# Mutating a nanobody against a helical face of ComFB

An isoleucine, flanked by glutamates, stood out on the helical face of the target, the late competence development protein ComFB from Tissierellales. It belonged to a hydrophobic strip bordered by charged side chains. The binder was a nanobody of 120 residues. A structure prediction model supplied every structure and binding outcome described here, and none was measured.

Target sequence: MTKNYMEILVKNALNEIIDKYDICKCDKCKKDIMAIALNNLPPKYFLSSNDESEKTSFLLDRQIKISVLAKVIEAIEIFTSKKNLAL

Starting nanobody: QVQLQESGGGLVQAGGSLRLSCAASGSFFILLYGGWYRQAPGKQRELVAAIYIAGSAEYANSVKGRFTISRDNAANTVYLQMNSLKPEDTAVYYCNVEVINLRLRIYDYWGQGTQVTVSS

Predicted structure:
């Protein structure tokens, strides 16, 4: 199965930052936040010919990680705005 | 470490316009919040406008409809467009930002201030 490696970065970033926010942290809420973030990030797929080191380099790239973290934080703010309106 | 560069202040006639800029420079940070505060002589510093990472903005009542805050995420820069300026807008304007780094540390930074003077 083809895998979007951006999902790994988004999940890791969300799990690292989510406790700084007073929001719902259940699996459904996390999936919604991840969907918002992923919809605003380019997907990343690797060909079968790509070396495994290319996957590691992508996942450890500090510029990519900061971009992902920014989109996760934006997604949290969007999610809480929608949740606040529902109250 | 993040450094702020403020620009765009100066002397302007009442009814005129100015655009303030606050550029944040550094490596591997996210600008969570950007805001402008002002302080006139003998007065306390007051919030003028603030903008958050997703784009929502807040304004002091005295500037609503005249001032617009915006941000350019690629440039890590916050802007304050000030229209229909009045003598009571005369103050030193300070940029304030909140940033987060990859280690998830949150820091506040303040600009050095830029003078805005509105003559009658």
């Amino acid at each position: 199965m083809t895998k979007n490696y951006m999902e790994i970065l988004v999940k890791n970033a969300l799990n690292e930052i989510i406790d700084k926010y007073d929001i719902c942290k259940c699996d459904k809420c996390k999936k919604d936040i991840m969907a918002i973030a992923l919809n605003n990030l380019p997907p990343k797929y690797f060909l079968s010919s790509n070396d495994e080191s290319e996957k590691t380099s992508f996942l450890l790239d500090r510029q990519i990680k900061i971009s992902v973290l920014a989109k996760v934080i934006e997604a949290i703010e969007i999610f809480t705005s929608k949740k606040n309106l529902a109250l | 470490q993040v450094q702020l560069q403020e620009s765009g202040g100066g002397l302007v006639q009442a009814g005129g316009s100015l655009r303030l800029s606050c550029a944040a420079s550094g490596s591997f940070f996210i600008l969570l919040y950007g805001g402008w505060y002002r302080q006139a002589p003998g007065k306390q510093r007051e919030l003028v406008a603030a903008i958050y990472i997703a784009g929502s903005a807040e304004y002091a009542n005295s500037v609503k409809g005249r001032f617009t805050i915006s941000r350019d995420n690629a440039a890590n820069t916050v802007y304050l467009q000030m229209n229909s300026l009045k003598p009571e807008d005369t103050a030193v304007y300070y940029c304030n930002v909140e940033v987060i780094n990859l280690r998830l540390r949150i820091y506040d930074y303040w600009g050095q201030g830029t003078q805005v003077t509105v003559s009658s």

Numbering runs sequentially along each chain, without an antibody scheme. Each round compared one nanobody mutation with the baseline, the best design up to that point.

## Round 1: phenylalanine 28 to aspartate

Aspartate at this CDR1 position underperformed in silico. Phe28 had rested against the target's Arg62 and Gln63, whereas Asp28 formed a salt bridge with Arg62 and touched Ile66. An exposed ion pair, competing with water, apparently could not replace the ring's packing.

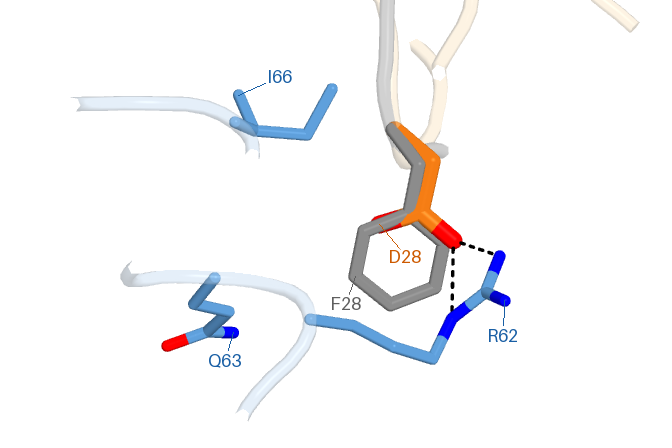
Phenylalanine 28 (gray) to aspartate (orange), with the target's Arg62, Gln63 and Ile66 in blue. Throughout, dashed lines are the polar contacts of just the one model drawn; the text follows the consensus of the predictions, so the two can differ.

## Round 2: leucine 104 to phenylalanine

This CDR3 mutation performed on a par with the baseline and was not kept. Both side chains met the target's Glu16, Ile17 and Leu69. Packing against target Lys20 gave way to a backbone hydrogen bond, while the nanobody's Ile106 moved against that lysine. Either hydrophobe seemed to serve.

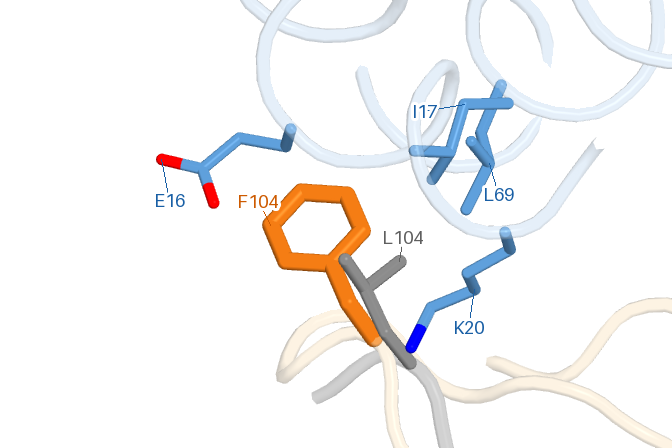
Leucine 104 to phenylalanine, with target Glu16, Ile17, Lys20 and Leu69.

## Round 3: isoleucine 53 to leucine

Leucine here in CDR2 outperformed isoleucine in silico and entered the baseline. It kept the contacts with target Ile73 and Glu74, reached Ala70, and added a backbone hydrogen bond to Glu77. Moving the branch one carbon outward probably let the loop settle better against the helix.

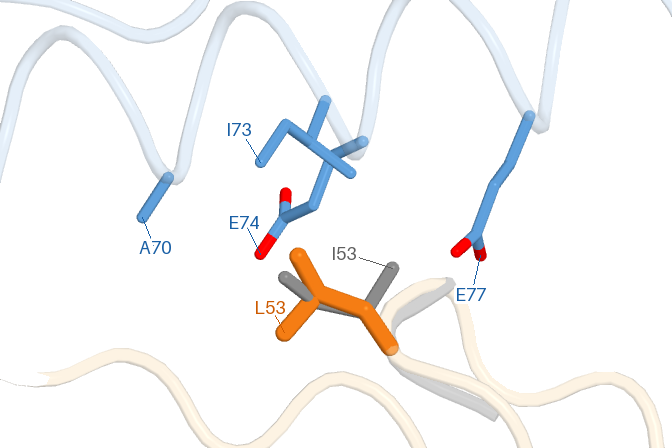
Isoleucine 53 to leucine, with target Ala70, Ile73, Glu74 and Glu77.

## Round 4: isoleucine 100 to proline

The proline variant underperformed severely in silico. Ile100, in CDR3, had only grazed the target's Ile17 and Ile73, yet the model could not place the mutant reliably. Proline restricts the backbone and lacks an amide hydrogen, so it may have distorted the loop.

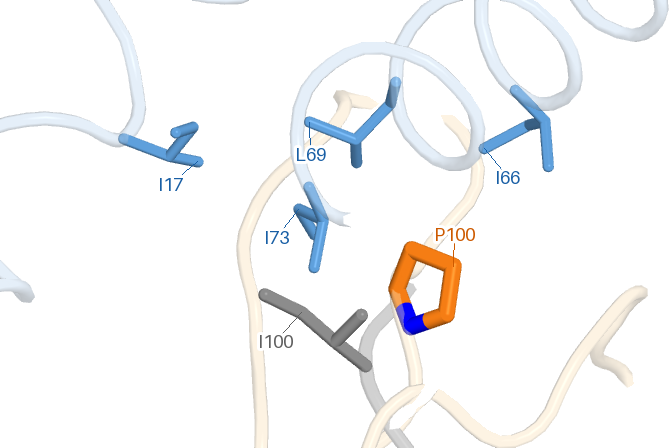
Isoleucine 100 to proline, with target Ile17, Ile66, Leu69 and Ile73.

## Round 5: leucine 53 to asparagine

In silico, asparagine underperformed by a wide margin. It retained contact with target Ile73 but lost Ala70, Glu74 and the hydrogen bond to Glu77. Although the nanobody's Ile30 now reached Ile73, a polar amide seemed a poor cover for this patch.

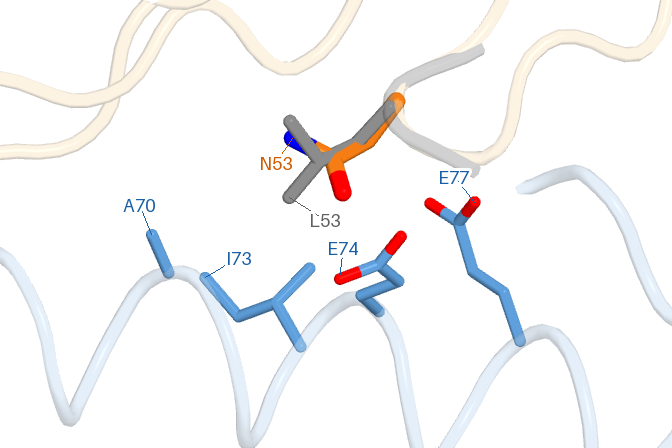
Leucine 53 to asparagine, with target Ala70, Ile73, Glu74 and Glu77.

## Round 6: alanine 54 to glutamate

This CDR2 mutation greatly underperformed in silico. Glu54 preserved alanine's packing and backbone hydrogen bond with target Glu77, but brought a second negative charge close to it. Repulsion was a likely cost, possibly along with the added bulk.

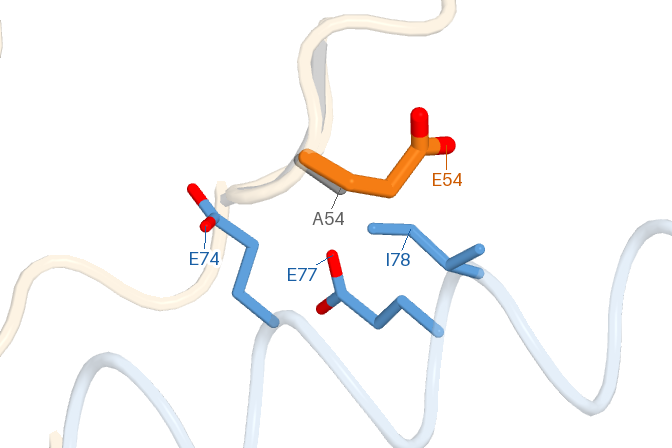
Alanine 54 to glutamate, with target Glu74, Glu77 and Ile78.

## Round 7: leucine 102 to phenylalanine

Phenylalanine at this CDR3 position underperformed leucine in silico. Leu102 had nestled among the target's Arg62, Lys65 and Ile66, while Phe102 reached only Arg62. The stems of arginine and lysine offer hydrocarbon surface, which the rigid ring presumably followed less well.

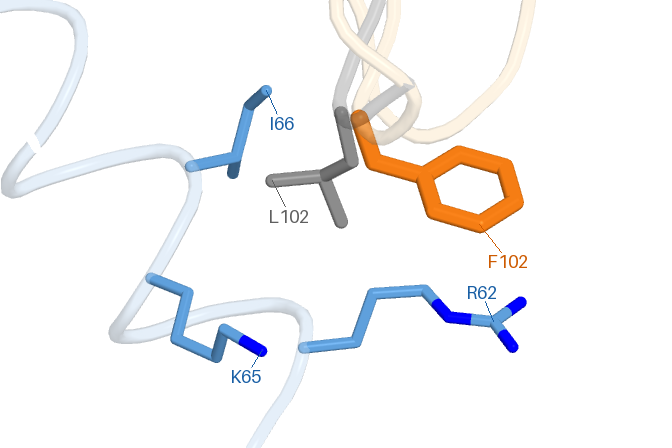
Leucine 102 to phenylalanine, with target Arg62, Lys65 and Ile66.

## Round 8: alanine 54 to tyrosine

Tyrosine underperformed heavily in silico. It kept both interactions with target Glu77 and gained contact with Ile78, so the contacts did not explain the decline. Together with the glutamate result, this suggested that position 54 favored a small side chain.

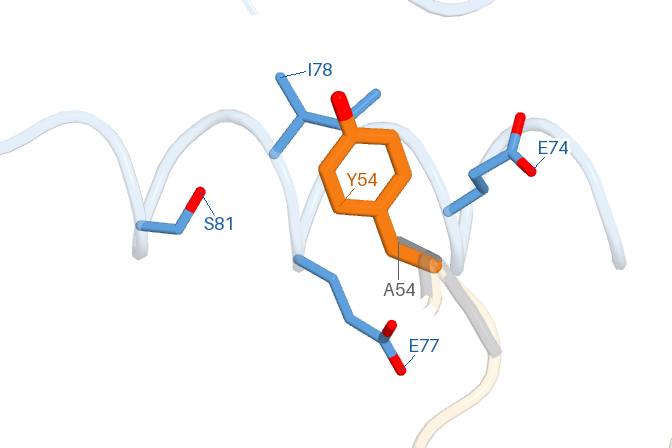
Alanine 54 to tyrosine, with target Glu74, Glu77, Ile78 and Ser81.

## Round 9: isoleucine 30 to valine

With valine at this CDR1 position, the design outperformed the baseline in silico and replaced it. Both residues lay against the target's Ile66, Leu69 and Ala70. The unchanged contacts left the gain unexplained, though a side chain one carbon shorter may have fitted with less strain.

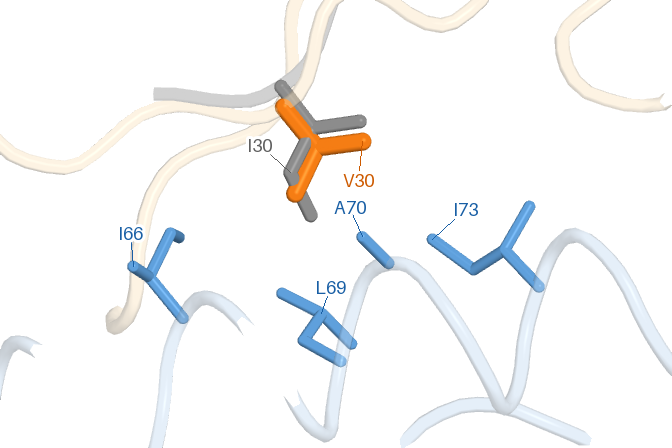
Isoleucine 30 to valine, with target Ile66, Leu69, Ala70 and Ile73.

## Round 10: leucine 53 to phenylalanine

The phenylalanine variant sharply underperformed in silico, despite keeping all of leucine's contacts. Elsewhere, nanobody Val30 gained target Ile73, Ile100 gained Ile17 and Lys20, and Leu104 lost Ile17. The larger ring may have forced a less favorable seating of the loops.

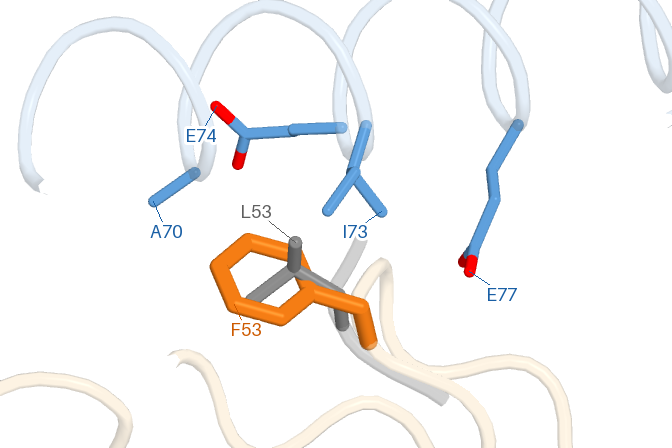
Leucine 53 to phenylalanine, with target Ala70, Ile73, Glu74 and Glu77.

## Round 11: isoleucine 100 to phenylalanine

This mutation underperformed dramatically in silico. Ile100 had brushed the target's Ile17, Ile66, Leu69 and Ile73, while Phe100 pressed against Lys20, Leu69 and Ile73. Firmer contact brought no benefit, perhaps because isoleucine supported a loop shape that neither phenylalanine nor proline preserved.

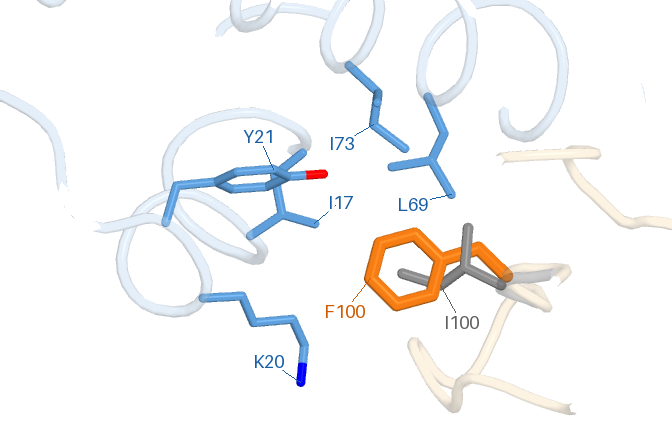
Isoleucine 100 to phenylalanine, with target Ile17, Lys20, Tyr21, Leu69 and Ile73.

## Round 12: leucine 104 to glycine

Glycine underperformed in silico. The backbone hydrogen bond to target Lys20, by then present in the baseline, survived, but the packing against Glu16, Ile17 and Leu69 vanished. Nanobody Ile100 picked up Lys20, which apparently did not make up for the missing hydrophobe.

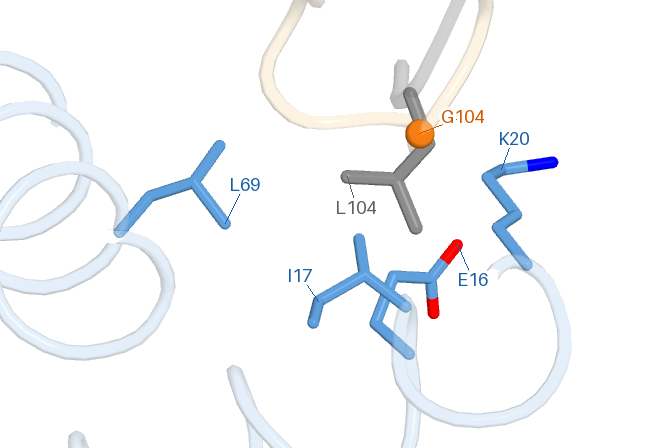
Leucine 104 to glycine, with target Glu16, Ile17, Lys20 and Leu69.

## Round 13: leucine 104 to glutamate

The glutamate variant underperformed drastically in silico, and no dependable binding arrangement emerged. In leucine's place, a carboxylate would have faced the target's hydrophobic Ile17 and Leu69 and its acidic Glu16. That plausibly outweighed any attraction to Lys20.

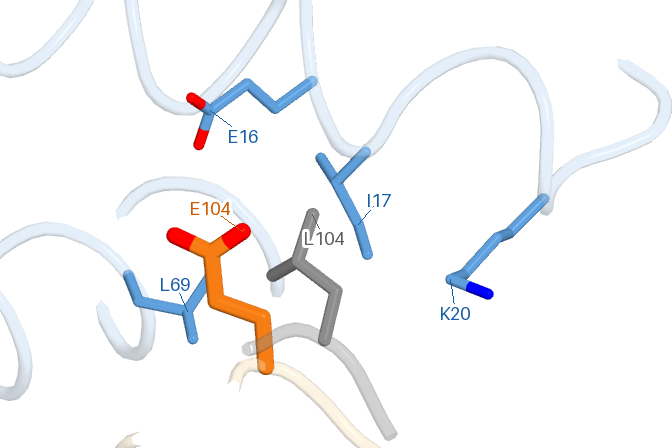
Leucine 104 to glutamate, overlaid on the earlier design's pose, with target Glu16, Ile17, Lys20 and Leu69.

## Round 14: leucine 32 to valine

Valine at this CDR1 position roughly matched the baseline in silico, and leucine stayed. Both touched target Ile73, suggesting that this contact tolerated a smaller aliphatic side chain.

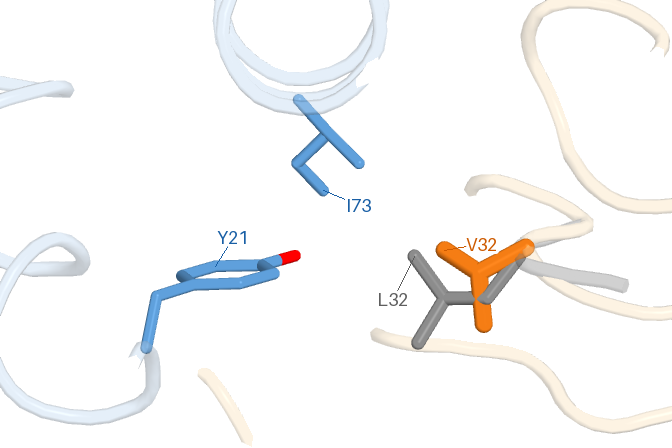
Leucine 32 to valine, with target Tyr21 and Ile73.

## Round 15: phenylalanine 29 to valine

This CDR1 mutation strongly underperformed in silico. Phe29 had only skimmed target Ile66, whereas Val29 leaned on it and the nanobody shifted. Phe28 lost target Arg62 and Gln63, and Val30 lost Ile66. New CDR3 contacts with target Arg62, Ile66 and Leu69 did not compensate. The ring may have braced CDR1.

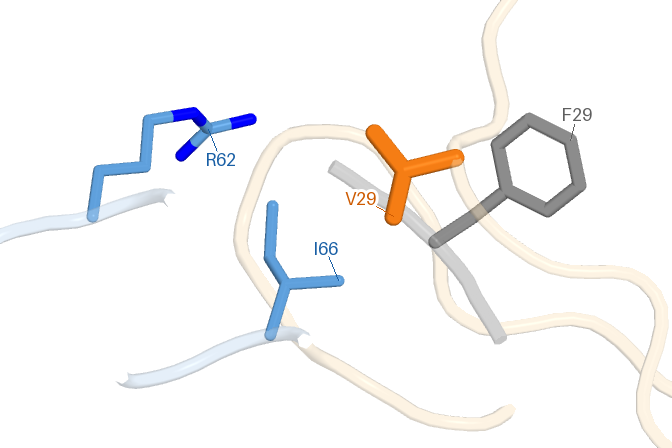
Phenylalanine 29 to valine, with target Arg62 and Ile66.

## Round 16: phenylalanine 29 to glutamine

In silico, glutamine far underperformed phenylalanine, and the model could not dock the variant with confidence. Since Phe29 had hardly met target Ile66, the result again pointed to a structural role within the nanobody.

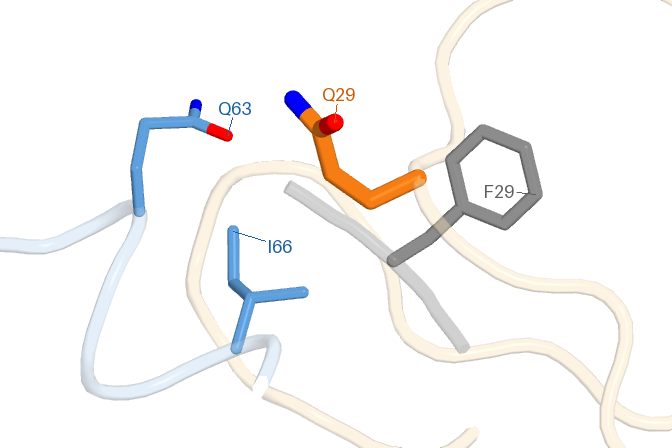
Phenylalanine 29 to glutamine, with target Gln63 and Ile66.

## Round 17: tyrosine 52 to arginine

Arginine at this CDR2 position outperformed tyrosine in silico and was kept. Each made only glancing contact with target Glu77, and no salt bridge appeared. Longer-range attraction to the acidic end of the site was a possible explanation.

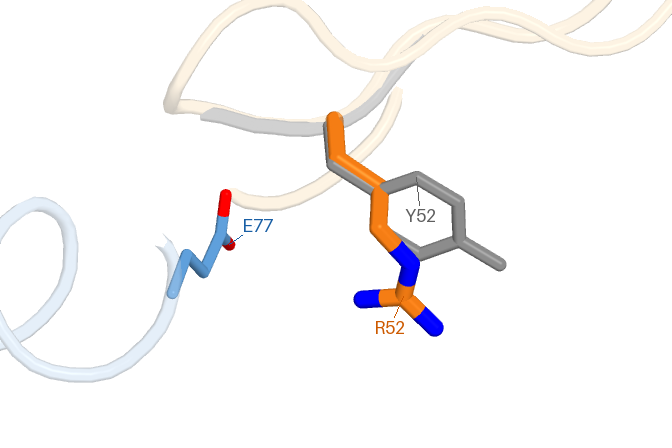
Tyrosine 52 to arginine, with target Glu77.

## The resulting design

The best design combined isoleucine 30 to valine, tyrosine 52 to arginine and isoleucine 53 to leucine. It far outperformed the starting nanobody in silico, with a confidently predicted interface.

Final nanobody: QVQLQESGGGLVQAGGSLRLSCAASGSFFVLLYGGWYRQAPGKQRELVAAIRLAGSAEYANSVKGRFTISRDNAANTVYLQMNSLKPEDTAVYYCNVEVINLRLRIYDYWGQGTQVTVSS

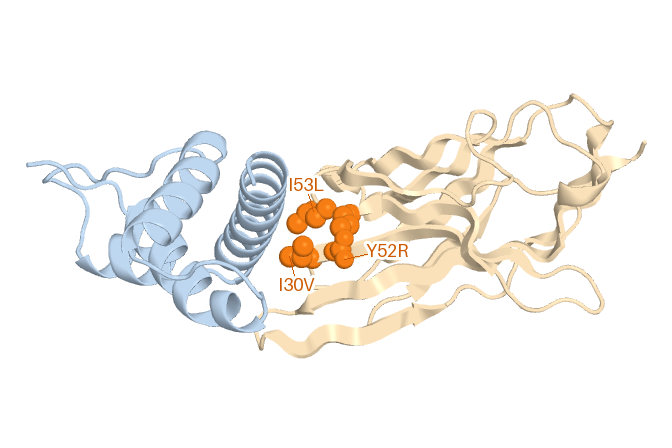
The final complex, with the target in pale blue, the nanobody in pale orange and the mutated side chains as orange spheres.

## What this target wanted from a binder

The predictions favored modest aliphatic side chains along the target's hydrophobic strip: Val30 over Ile66, Leu69 and Ala70, Leu53 over Ala70, Ile73 and Glu74, and leucine or valine at binder position 32 against Ile73. Near target Arg62, they preferred aromatic Phe28 and aliphatic Leu102. Binder position 104 needed a substantial hydrophobe, leucine or phenylalanine, against target Ile17 and Leu69. Beside target Glu77, they favored backbone hydrogen bonds from Leu53 and a small Ala54, with Arg52 nearby.

The predictions argued against acidic residues at binder positions 28, 54 and 104, aromatic rings at 53, 54, 100 and 102, a polar amide at 53, and glycine at 104. They also favored leaving Phe29 and Ile100 in place, since every replacement tried was costly even though both scarcely touched the target.